Student: The target is a phosphoglycerate mutase family protein from Pentapetalae, possibly a single domain of it. I have two sequences to work from.
Target: MSPDNKLLPKRIILVRHGESEGNLDTAAYTTTPDHKIQLTDSGLLQAQEAGARLHALISSNPSSPEWRVYFYVSPYDRTRSTLREIGRSFSRRRVIGVREECRIREQDFGNFQVKERMRATKKVRERFGRFFYRFPEGESAADVFDRVSSMFHFLAYSKLSHISLSICTLNDLR
Starting binder: MSEKEKKKLEKLLKEILKELKKSKDKNKNPIFVFESLEEMKEAFKYLVKNGEDDVAAIILFED

Predicted structure:
């Protein structure tokens, strides 16, 4: 079916997490597990603003007056916090569900990333190639592409029959 | 893919790159909208290939 067929197309919206302590100071990656790095205060405000922008974007040109959304969130503290703040802009009737989805998490660069080691491995990556270079204890870009593509393939085949199976809401995350 | 679809995708990819540069400079949360799964997959491949490895964090599907 053509993506221009009104029976099929849904908008897919990608939103990055707010500013994290790791964005502010990379030393955080040497002492804090990546999945536990928190949003900064500025990052929380960014997420609130992103929520308002998302709601405005959708409501100004909706797929229908009865539009609803389904959220997929990677299972890191910073992404969960971003979604929590985004969700404040959406009434419950607008949200079909929320699912933590490991397959959309950021590329893994290895455990407790030491700055000097990262500099060295990134030089090797430049000689090897960005797409296939796999970080020690981490992933290549190709690995990320594979798992994200798998998630989208699953959604394409089971979209209508599975989207209503969300078992996690914003309240359940508290 | 038709020439129309190729030009639309090319325009979308250029906009994504522009927004990523702005978000790095302005520390903003970029928002990208895709009208099909194929557009999303091609955009993701483009982002990964061009070194934007920490883009995807939250995906919203409008029903």
């Amino acid at each position: 079916m053509s993506p221009d067929n009104k029976l099929l197309p849904k908008r897919i919206i990608l939103v990055r997490h707010g500013e994290s302590e790791g964005n502010l100071d990379t030393a955080a990656y040497t002492t804090t597990p990546d999945h536990k790095i928190q949003l900064t205060d500025s990052g929380l405000l960014q997420a609130q603003e992103a929520g308002a922008r998302l709601h405005a974007l959708i409501s100004s040109n909706p797929s229908s007056p009865e539009w609803r959304v389904y959220f997929y969130v990677s299972p890191y503290d910073r992404t969960r916090s971003t979604l929590r703040e985004i969700g404040r802009s959406f009434s419950r009737r607008r949200v079909i569900g929320v699912r933590e989805e490991c397959r959309i998490r950021e590329q893994d660069f290895g455990n407790f990333q030491v700055k000097e080691r990262m500099r060295a491995t990134k030089k090797v990556r430049e000689r090897f190639g960005r797409f296939f270079y796999r970080f020690p204890e981490g992933e290549s870009a190709a690995d990320v592409f594979d798992r994200v593509s798998s998630m989208f393939h699953f959604l394409a085949y089971s979209k209508l029959s599975h989207i209503s199976l969300s078992i996690c809401t914003l309240n359940d995350l508290r | 893919m038709s020439e129309k679809e190729k030009k639309k995708l090319e325009k979308l990819l250029k906009e994504i790159l522009k927004e990523l540069k702005k978000s790095k400079d302005k520390n903003k949360n970029p928002i990208f909208v895709f009208e099909s799964l194929e557009e999303m997959k091609e955009a993701f491949k483009y982002l990964v290939k061009n070194g934007e490895d920490d883009v995807a964090a939250i995906i919203l599907f409008e029903d």
Every structure and every binding outcome we discuss is computed, and none has been measured. First variant: Val48Phe/Ala56Phe, with Val48 in the binder's second helix and Ala56 in its second strand. Does it compromise predicted binding relative to the reference?

Tutor: No, it is predicted to match it, so the reference stays as it was. Both substitutions add a large aromatic side chain. Neither the starting binder nor this variant has a pose the model is sure of, so there are no contacts to explain the result.

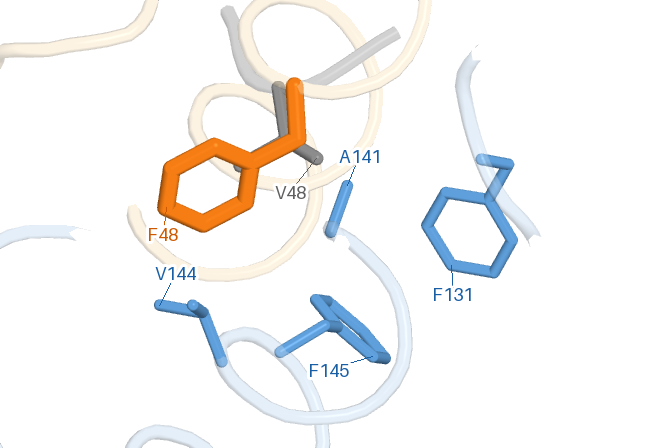
Close-up of Val48Phe, with the old side chain in gray, the new one in orange and target residues Phe131, Ala141, Val144 and Phe145 in blue. These views use one predicted model apiece and draw its polar contacts as dashes; only those that persist from model to model count as bonds in the text.

Student: Next, Ile31Val/Val55Ile/Asp63Glu: one residue in the first strand, one in the second, and one in the C-terminal loop. Predicted gain, loss or no change?

Tutor: No change is predicted, and the reference is kept. Each substitution is conservative: two swap one branched hydrophobic residue for another, and the third keeps its negative charge. That fits a flat result, but the pose is still uncertain, so no contact can confirm it.

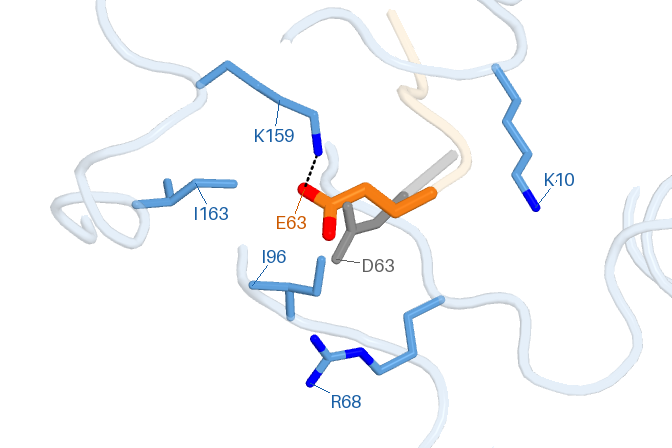
Close-up of Asp63Glu, with target residues Lys10, Arg68, Ile96, Lys159 and Ile163.

Student: How would you classify Phe34Met/Lys45Val/Leu60Ser: predicted affinity-enhancing, affinity-reducing or neutral? Phe34 is in the first strand, Lys45 in the second helix and Leu60 in the second strand.

Tutor: Affinity-reducing, by prediction, so none of the three is carried forward. Leu60Ser puts a small polar side chain where a greasy one was, which may contribute. With no trustworthy pose on either side, though, the blame can't be assigned to one position.

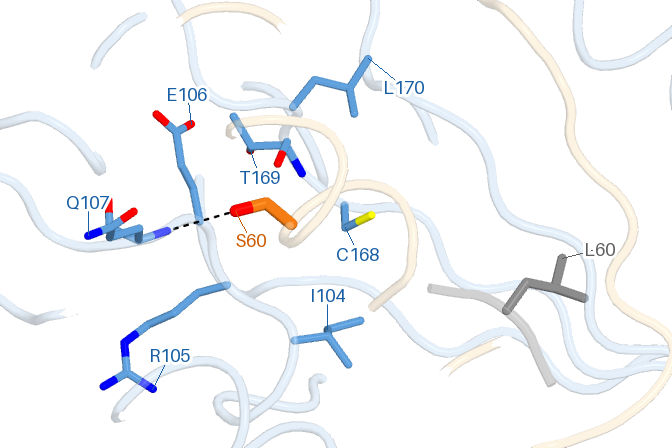
Close-up of Leu60Ser, with the old binder laid onto the new pose and target residues Ile104, Arg105, Glu106, Gln107, Cys168, Thr169 and Leu170.

Student: Now Glu52Phe/Ala56Ile, the first in the loop before the second strand and the second within that strand. Does this give the binder better predicted affinity than the reference has?

Tutor: Yes, better affinity is predicted, and both substitutions join the reference. The model now shows a usable pose. In it, Ile56 pairs backbone to backbone with the target's Val15 and its side chain rests against Thr82. Phe52 has no lasting contact with the target. My inference is that the larger hydrophobic side chain at 56 helps, though the two changes were never separated.

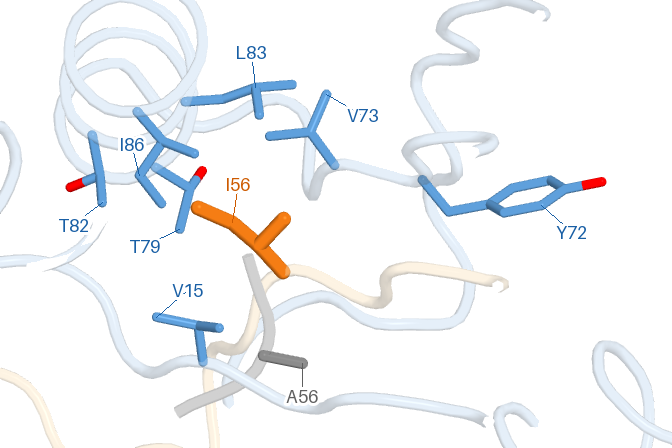
Close-up of Ala56Ile, with the old binder laid onto the new pose and target residues Val15, Tyr72, Val73, Thr79, Thr82, Leu83 and Ile86.

Student: With that as the reference, does Asn29Glu/Phe34Ala/Phe52Ala compromise predicted binding? Asn29 is in the loop leading into the first strand.

Tutor: Yes, the prediction is worse, and the reference stands. In the reference, the Asn29 side chain hydrogen-bonds to the backbone of the target's Arg16. Phe34 pairs through its backbone with Ile12 and lies against Leu14. In the variant the model loses its confidence in any pose. Shrinking Phe34 to alanine gives up hydrophobic bulk beside Leu14, which is a likely part of the loss, but three changes came together.

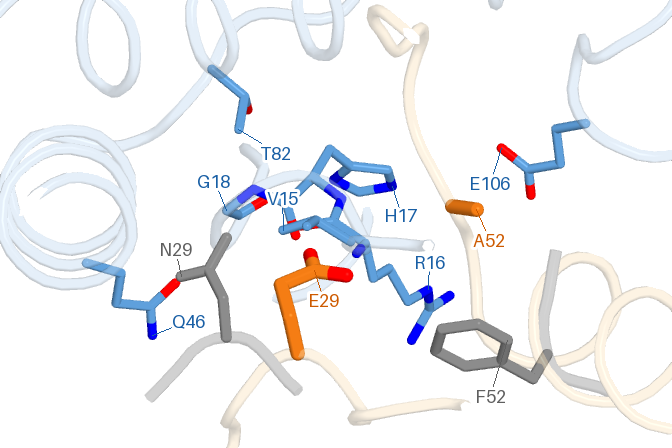
Close-up of Asn29Glu and Phe52Ala, with the variant laid onto the earlier pose and target residues Val15, Arg16, His17, Gly18, Gln46, Thr82 and Glu106.

Student: Asp53Gly/Val55Trp next, in the loop before the second strand and in the strand itself. Predicted gain, loss or no change?

Tutor: A gain is predicted, so Gly53 and Trp55 are carried forward. Asp53 had sat against the target's Glu106 and hydrogen-bonded through its side chain to the backbone of Gln107. Gly53 makes only slight contact with Arg16 and Glu106. Val55 reached Leu14 alone, whereas Trp55 covers Leu14, Val15 and Arg16. The wider aromatic surface probably helps. Elsewhere, the binder's Glu35 now meets Arg11, Phe61 meets Arg68, and Glu62 pairs with Leu8 through the backbone.

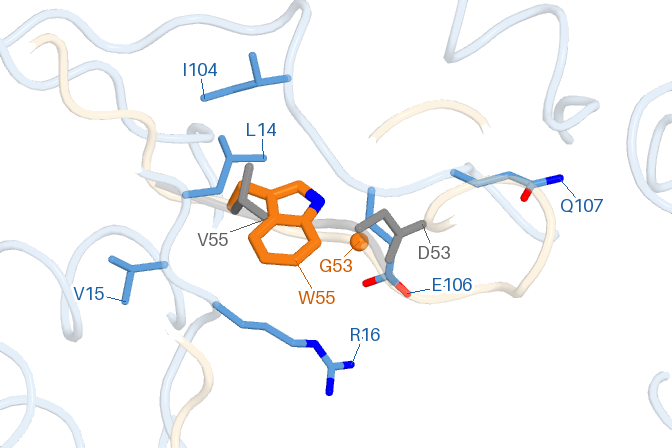
Close-up of Val55Trp and Asp53Gly, with target residues Leu14, Val15, Arg16, Ile104, Glu106 and Gln107.

Student: Classify Phe32Tyr/Ser36Ala/Glu39Ala for me: enhancing, reducing or neutral in predicted affinity? That is the first strand, the loop after it and the second helix.

Tutor: Strongly affinity-reducing, by prediction, and nothing is kept. The contacts don't explain it. Tyr32 keeps the backbone pairing with the target's Leu14 and adds contact with Thr169, Ala36 touches Leu165, and Ala39 grazes it. There are losses too: Lys26 drops a backbone hydrogen bond to Gln46, and Val48 leaves Ala141. They look modest beside so large a predicted drop.

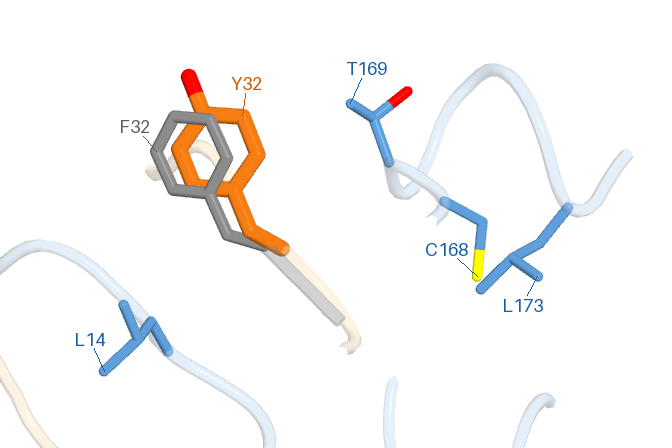
Close-up of Phe32Tyr, with target residues Leu14, Cys168, Thr169 and Leu173.

Student: Then Asn29Pro/Lys41Met/Asp63Asn, in the loop before the first strand, the second helix and the C-terminal loop. Is the predicted affinity better than the reference's?

Tutor: Yes, better affinity is predicted, and all three are carried forward. Pro29 gives up Asn29's hydrogen bonds to Arg16 and Arg53 but rests on the target's His17 and Gln46. Lys41 had only light contact with Phe145 and Phe152, while Met41 sits firmly against Phe152. An uncharged, greasy side chain plausibly suits that phenylalanine better. Asn63 loses the backbone hydrogen bonds to Lys10 and Ser64. Nearby, the binder's Lys28 forms a salt bridge with Glu49, and Pro30 pairs with Arg16 through the backbone.

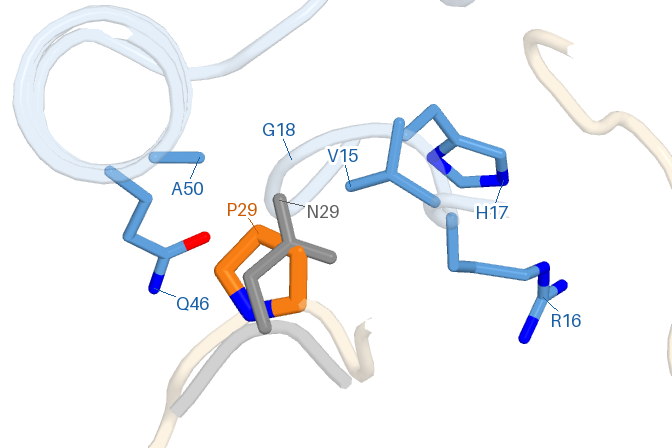
Close-up of Asn29Pro, with target residues Val15, Arg16, His17, Gly18, Gln46 and Ala50.

Student: Back to the second strand with Trp55Val/Ile56Gly. Does it compromise predicted binding?

Tutor: Yes, binding is predicted to be worse, and the reference keeps Trp55 and Ile56. Trp55 had covered Leu14, Val15 and Arg16, and Ile56 had nestled among Val73, Thr82 and Leu83 while pairing with Val15. Val55 merely brushes Ile104, and Gly56 has slight contact with Arg16 and Ile104. The pose shifts, and the Lys28 salt bridge with Glu49 goes. Losing hydrophobic surface at two neighboring positions is the likely reason.

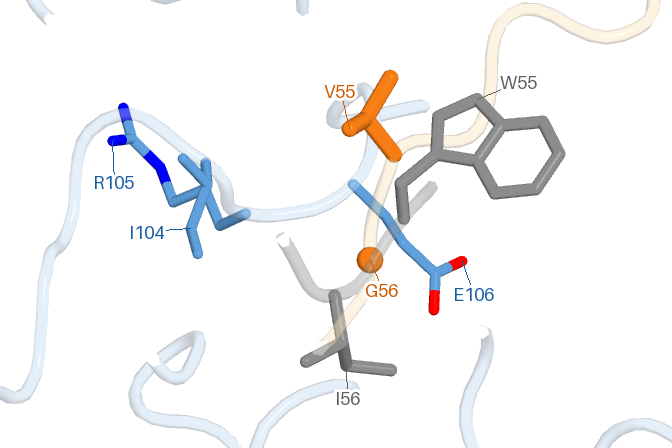
Close-up of Ile56Gly and Trp55Val, with the old binder laid onto the new pose and target residues Ile104, Arg105 and Glu106.

Student: Glu19Val/Pro29Tyr/Ile56Thr combines the first helix, the loop before the first strand and the second strand. Predicted gain, loss or no change?

Tutor: A loss is predicted, and the reference is unchanged. Tyr29 actually gains hydrogen bonds, to the target's Glu19, Gln46 and Arg53. But Thr56 loses Ile56's pairing with Val15 and its contacts with Val73, Thr82 and Leu83, keeping only a light touch on Ser74 and Ile104. The binder's own Glu19 had little contact to lose. The pose moves, and the bridge from Lys28 to Glu49 breaks. I infer that the smaller, more polar threonine suits this greasy spot poorly.

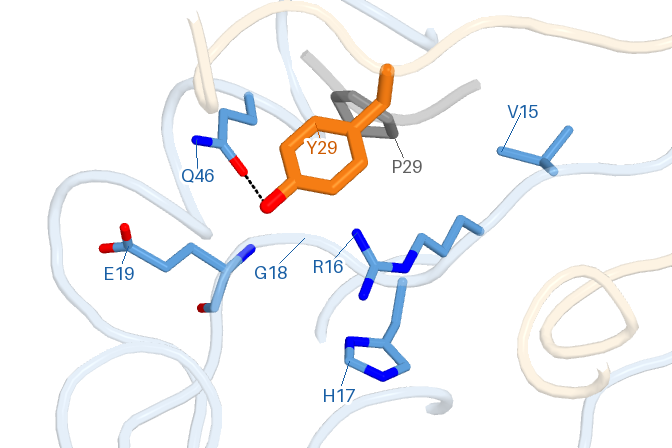
Close-up of Pro29Tyr, with target residues Val15, Arg16, His17, Gly18, Glu19 and Gln46.

Student: What about Phe32Trp/Leu60Pro/Glu62Leu, in the first strand, the second strand and the loop just after it? Enhancing, reducing or neutral?

Tutor: Affinity-reducing by a large predicted margin, so all three are dropped. Trp32 keeps Phe32's contacts with the target's Leu14. Leu60, however, had paired with Lys10 and Arg11 and lain against Arg11, Ile58 and Trp67, and Pro60 holds none of that. Glu62 had paired with Leu8 and rested on Lys10, while Leu62 only skims Phe71. Proline fits badly into a paired strand, which probably matters here, though the changes were not separated.

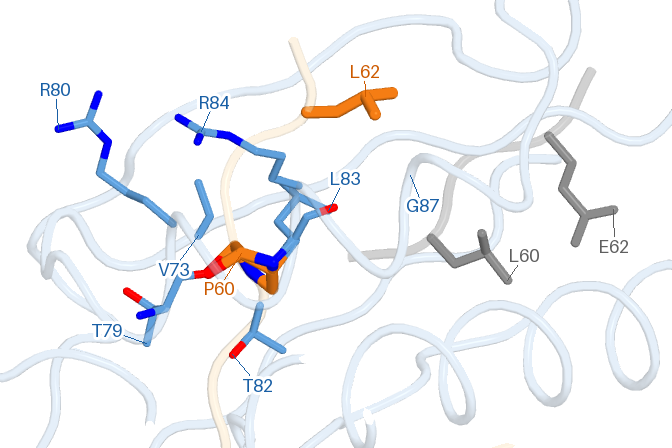
Close-up of Glu62Leu and Leu60Pro, with the old binder laid onto the new pose and target residues Val73, Thr79, Arg80, Thr82, Leu83, Arg84 and Gly87.

Student: A gentler change at 60, then: Asn27Gln/Phe32Tyr/Leu60Ile, with Asn27 in the loop before the first strand. Is predicted affinity better than the reference's?

Tutor: No, it is predicted to be far poorer, and the reference stays. Ile60 keeps the pairing with Lys10 and Arg11, so the visible damage is elsewhere. Asn27 had hydrogen-bonded to the target's Gln46 through both backbone and side chain, while Gln27 has only faint contact with Leu173 and Arg174. Tyr32 pairs with Ser166 and Ile167 instead of Leu14. The whole pose has shifted, so the longer side chain at 27 and the added hydroxyl at 32 are both suspects.

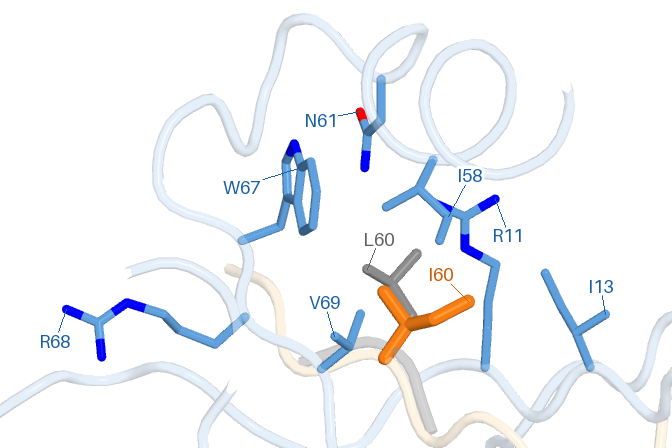
Close-up of Leu60Ile, with target residues Arg11, Ile13, Ile58, Asn61, Trp67, Arg68 and Val69.

Student: Does Phe32Trp/Leu60Met/Glu62Arg compromise predicted binding?

Tutor: Yes, severely, according to the prediction, and the reference is retained. The model no longer commits to a pose, so there are no new contacts to compare. What is at risk is clear from the reference: Phe32 at Leu14, Leu60 along Lys10 and Arg11, and Glu62 against Lys10. Arg62 would bring positive charge toward a positively charged lysine, a plausible part of the problem.

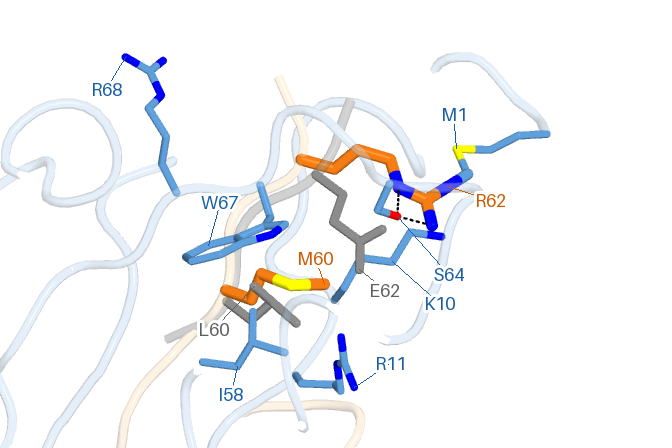
Close-up of Leu60Met and Glu62Arg, with target residues Met1, Lys10, Arg11, Ile58, Ser64, Trp67 and Arg68.

Student: Two neighbors in the first strand: Ile31Met/Phe32Trp. Predicted gain, loss or no change?

Tutor: A large loss is predicted, and neither is kept. Ile31 had rested against the target's Val15, Arg53 and Leu54, but Met31 just grazes Leu57. Trp32 has no lasting contact, where Phe32 had both paired with and covered Leu14. Lys28 also loses Glu49, and Met40 loses Ile12. The bulkier tryptophan may not be accommodated beside Leu14, but the pair can't be untangled.

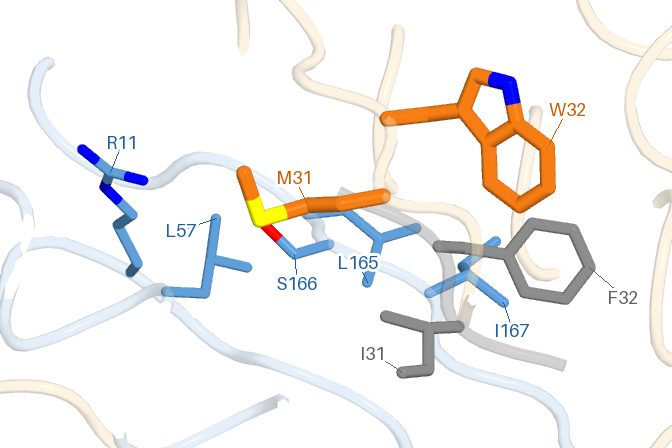
Close-up of Ile31Met and Phe32Trp, with the old binder laid onto the new pose and target residues Arg11, Leu57, Leu165, Ser166 and Ile167.

Student: Classify Glu19Arg/Ile31Gln/Glu35Arg, which touches the first helix, the first strand and the loop after it.

Tutor: Strongly affinity-reducing, as predicted, so the reference is unchanged. Gln31 swaps Val15, Arg53 and Leu54 for a hydrogen bond and contact with the target's Arg11. Glu35 had been the residue beside Arg11, and Arg35 moves to His162. The pose shifts, and Phe32 now pairs with Leu165. A polar side chain at 31 and a reversed charge at 35 are both likely to hurt.

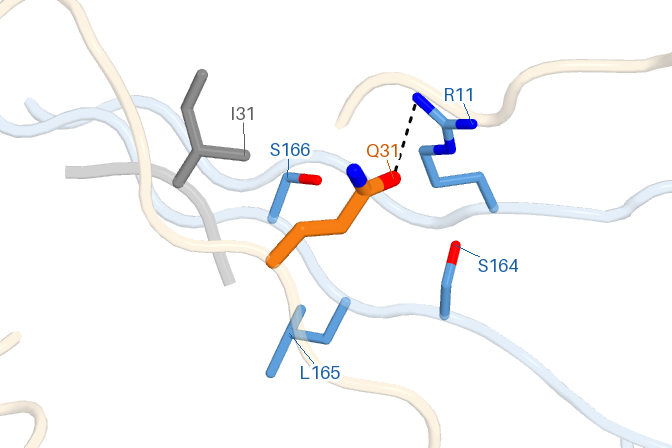
Close-up of Ile31Gln, with the old binder laid onto the new pose and target residues Arg11, Ser164, Leu165 and Ser166.

Student: Pro29Ala/Ser36Gly/Ile59Leu is next: two loop positions and one in the second strand. Is the predicted affinity better?

Tutor: Yes, it is predicted to be better, and all three enter the reference. Ala29 gives up the contact with Gln46 but pairs with His17 through the backbone. Gly36 sits lightly by Ile12, as Ser36 did. Leu59 keeps Pro9, Tyr72 and the pairing with Tyr70, trading Ile12 and Leu160 for Leu155. Asn27 and Lys26 gain hydrogen bonds to Arg16, yet the Lys28 bridge to Glu49 is lost. With gains and losses mixed, the contacts don't single out a cause.

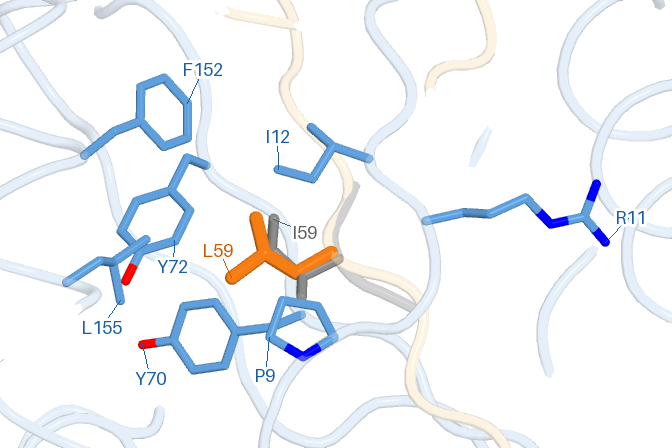
Close-up of Ile59Leu, with target residues Pro9, Arg11, Ile12, Tyr70, Tyr72, Phe152 and Leu155.

Student: Does Lys45Phe/Asp54Asn, in the second helix and the loop before the second strand, compromise predicted binding?

Tutor: No, it is a predicted improvement, and both are carried forward. Lys45 touched only the target's Phe145. Phe45 reaches Phe131, Ala141, Val144, Phe145 and Ile167, a good match of greasy surfaces. Asp54 had a salt bridge with Arg78 but also sat near the like-charged Glu106. Asn54 gives up the bridge, removes that repulsion, and keeps hydrogen bonds to Ser74 and Glu106. Asn27 also returns to Gln46. Either substitution could be driving the gain.

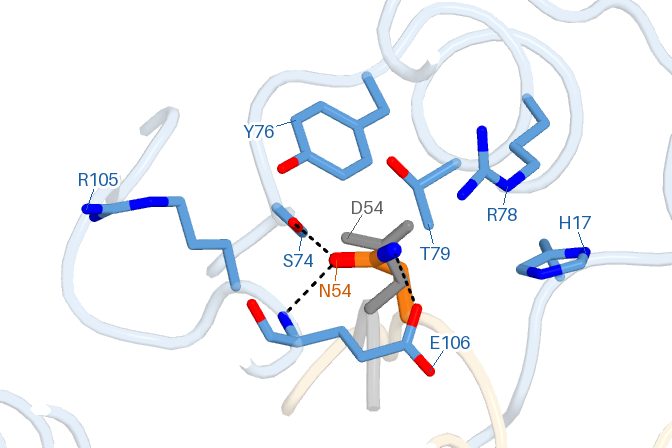
Close-up of Asp54Asn, with target residues His17, Ser74, Tyr76, Arg78, Thr79, Arg105 and Glu106.

Student: And Ala29Pro/Ala57Leu, the second of these in the middle of the second strand. Predicted gain, loss or no change?

Tutor: A large loss is predicted, so both alanines stay. Pro29 swaps a backbone hydrogen bond to Arg53 for contact with His17, Gln46 and Ala50. Leu57 keeps Ala57's pairing with Tyr72 and adds contact with Leu14 and Met151. Meanwhile the Asn27 side chain loses its hydrogen bond to Gln46, and Lys28 loses its bridge to Glu49. Those losses may contribute, but they hardly account for the size of the drop.

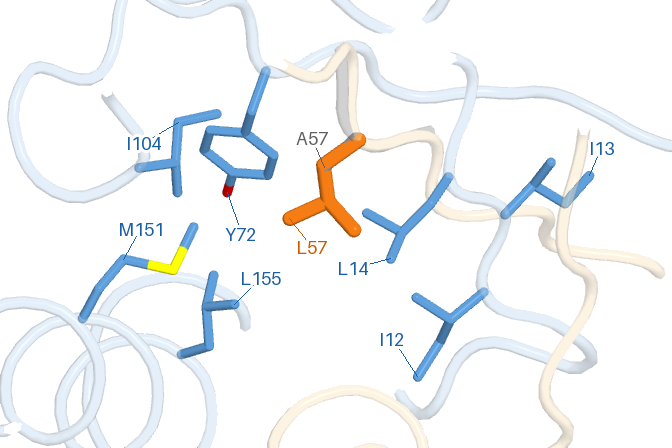
Close-up of Ala57Leu, with target residues Ile12, Ile13, Leu14, Tyr72, Ile104, Met151 and Leu155.

Student: Which design is the overall best, then?

Tutor: The one carrying Lys45Phe/Asp54Asn on top of the earlier accepted substitutions. It is predicted to be far better than the starting binder, with a confidently modelled interface.
Best design: MSEKEKKKLEKLLKEILKELKKSKDKNKAPIFVFEGLEEMMEAFFYLVKNGFGNWIAILLFEN

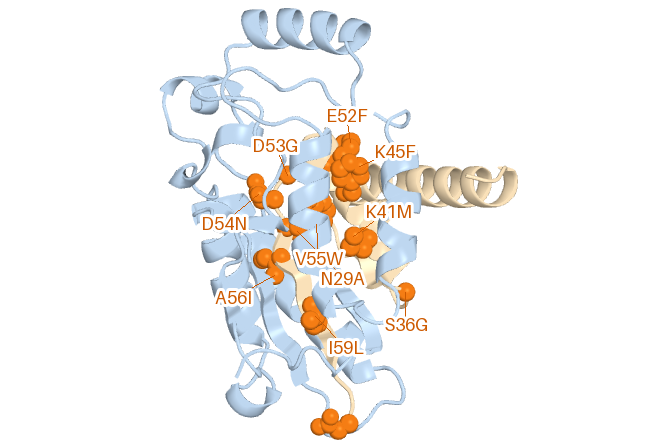
The whole complex, with the target in pale blue, the binder in pale orange and the side chains that differ from the start as orange spheres.

Student: What does this target want from a binder?

Tutor: The predictions favor two binder strands paired with the target's own strands, backed by a greasy helix. In the first strand, they favor keeping Ile31 against Val15 and Leu54, and Phe32 and Phe34 at Leu14. Met and Gln at 31, and Tyr and Trp at 32, appear only in variants that fare much worse, always alongside other changes.

In the second strand, they favor a broad aromatic at 55 and a branched hydrophobic at 56. Gly and Thr at 56 both come with losses. Leu60 is best left alone, and proline there looks especially risky. Ala57 is safer small, though its one test was shared with position 29.

On the second helix, hydrophobic residues at 41 and 45 suit Phe152 and the pocket around Phe145. At the edges, polarity and charge matter more: Asn27 for Gln46, Lys28 for Glu49, Glu35 near Arg11 and Glu62 near Lys10. Near Glu106, a neutral Asn54 seems preferable to an acid. Position 29 tolerates several residues, and its effect depends on what changes with it.

Above all, avoid polar or shrunken side chains in the greasy center and positive charge facing Lys10 or Arg11. Since most substitutions were tested in groups, treat these as predicted preferences, not settled rules.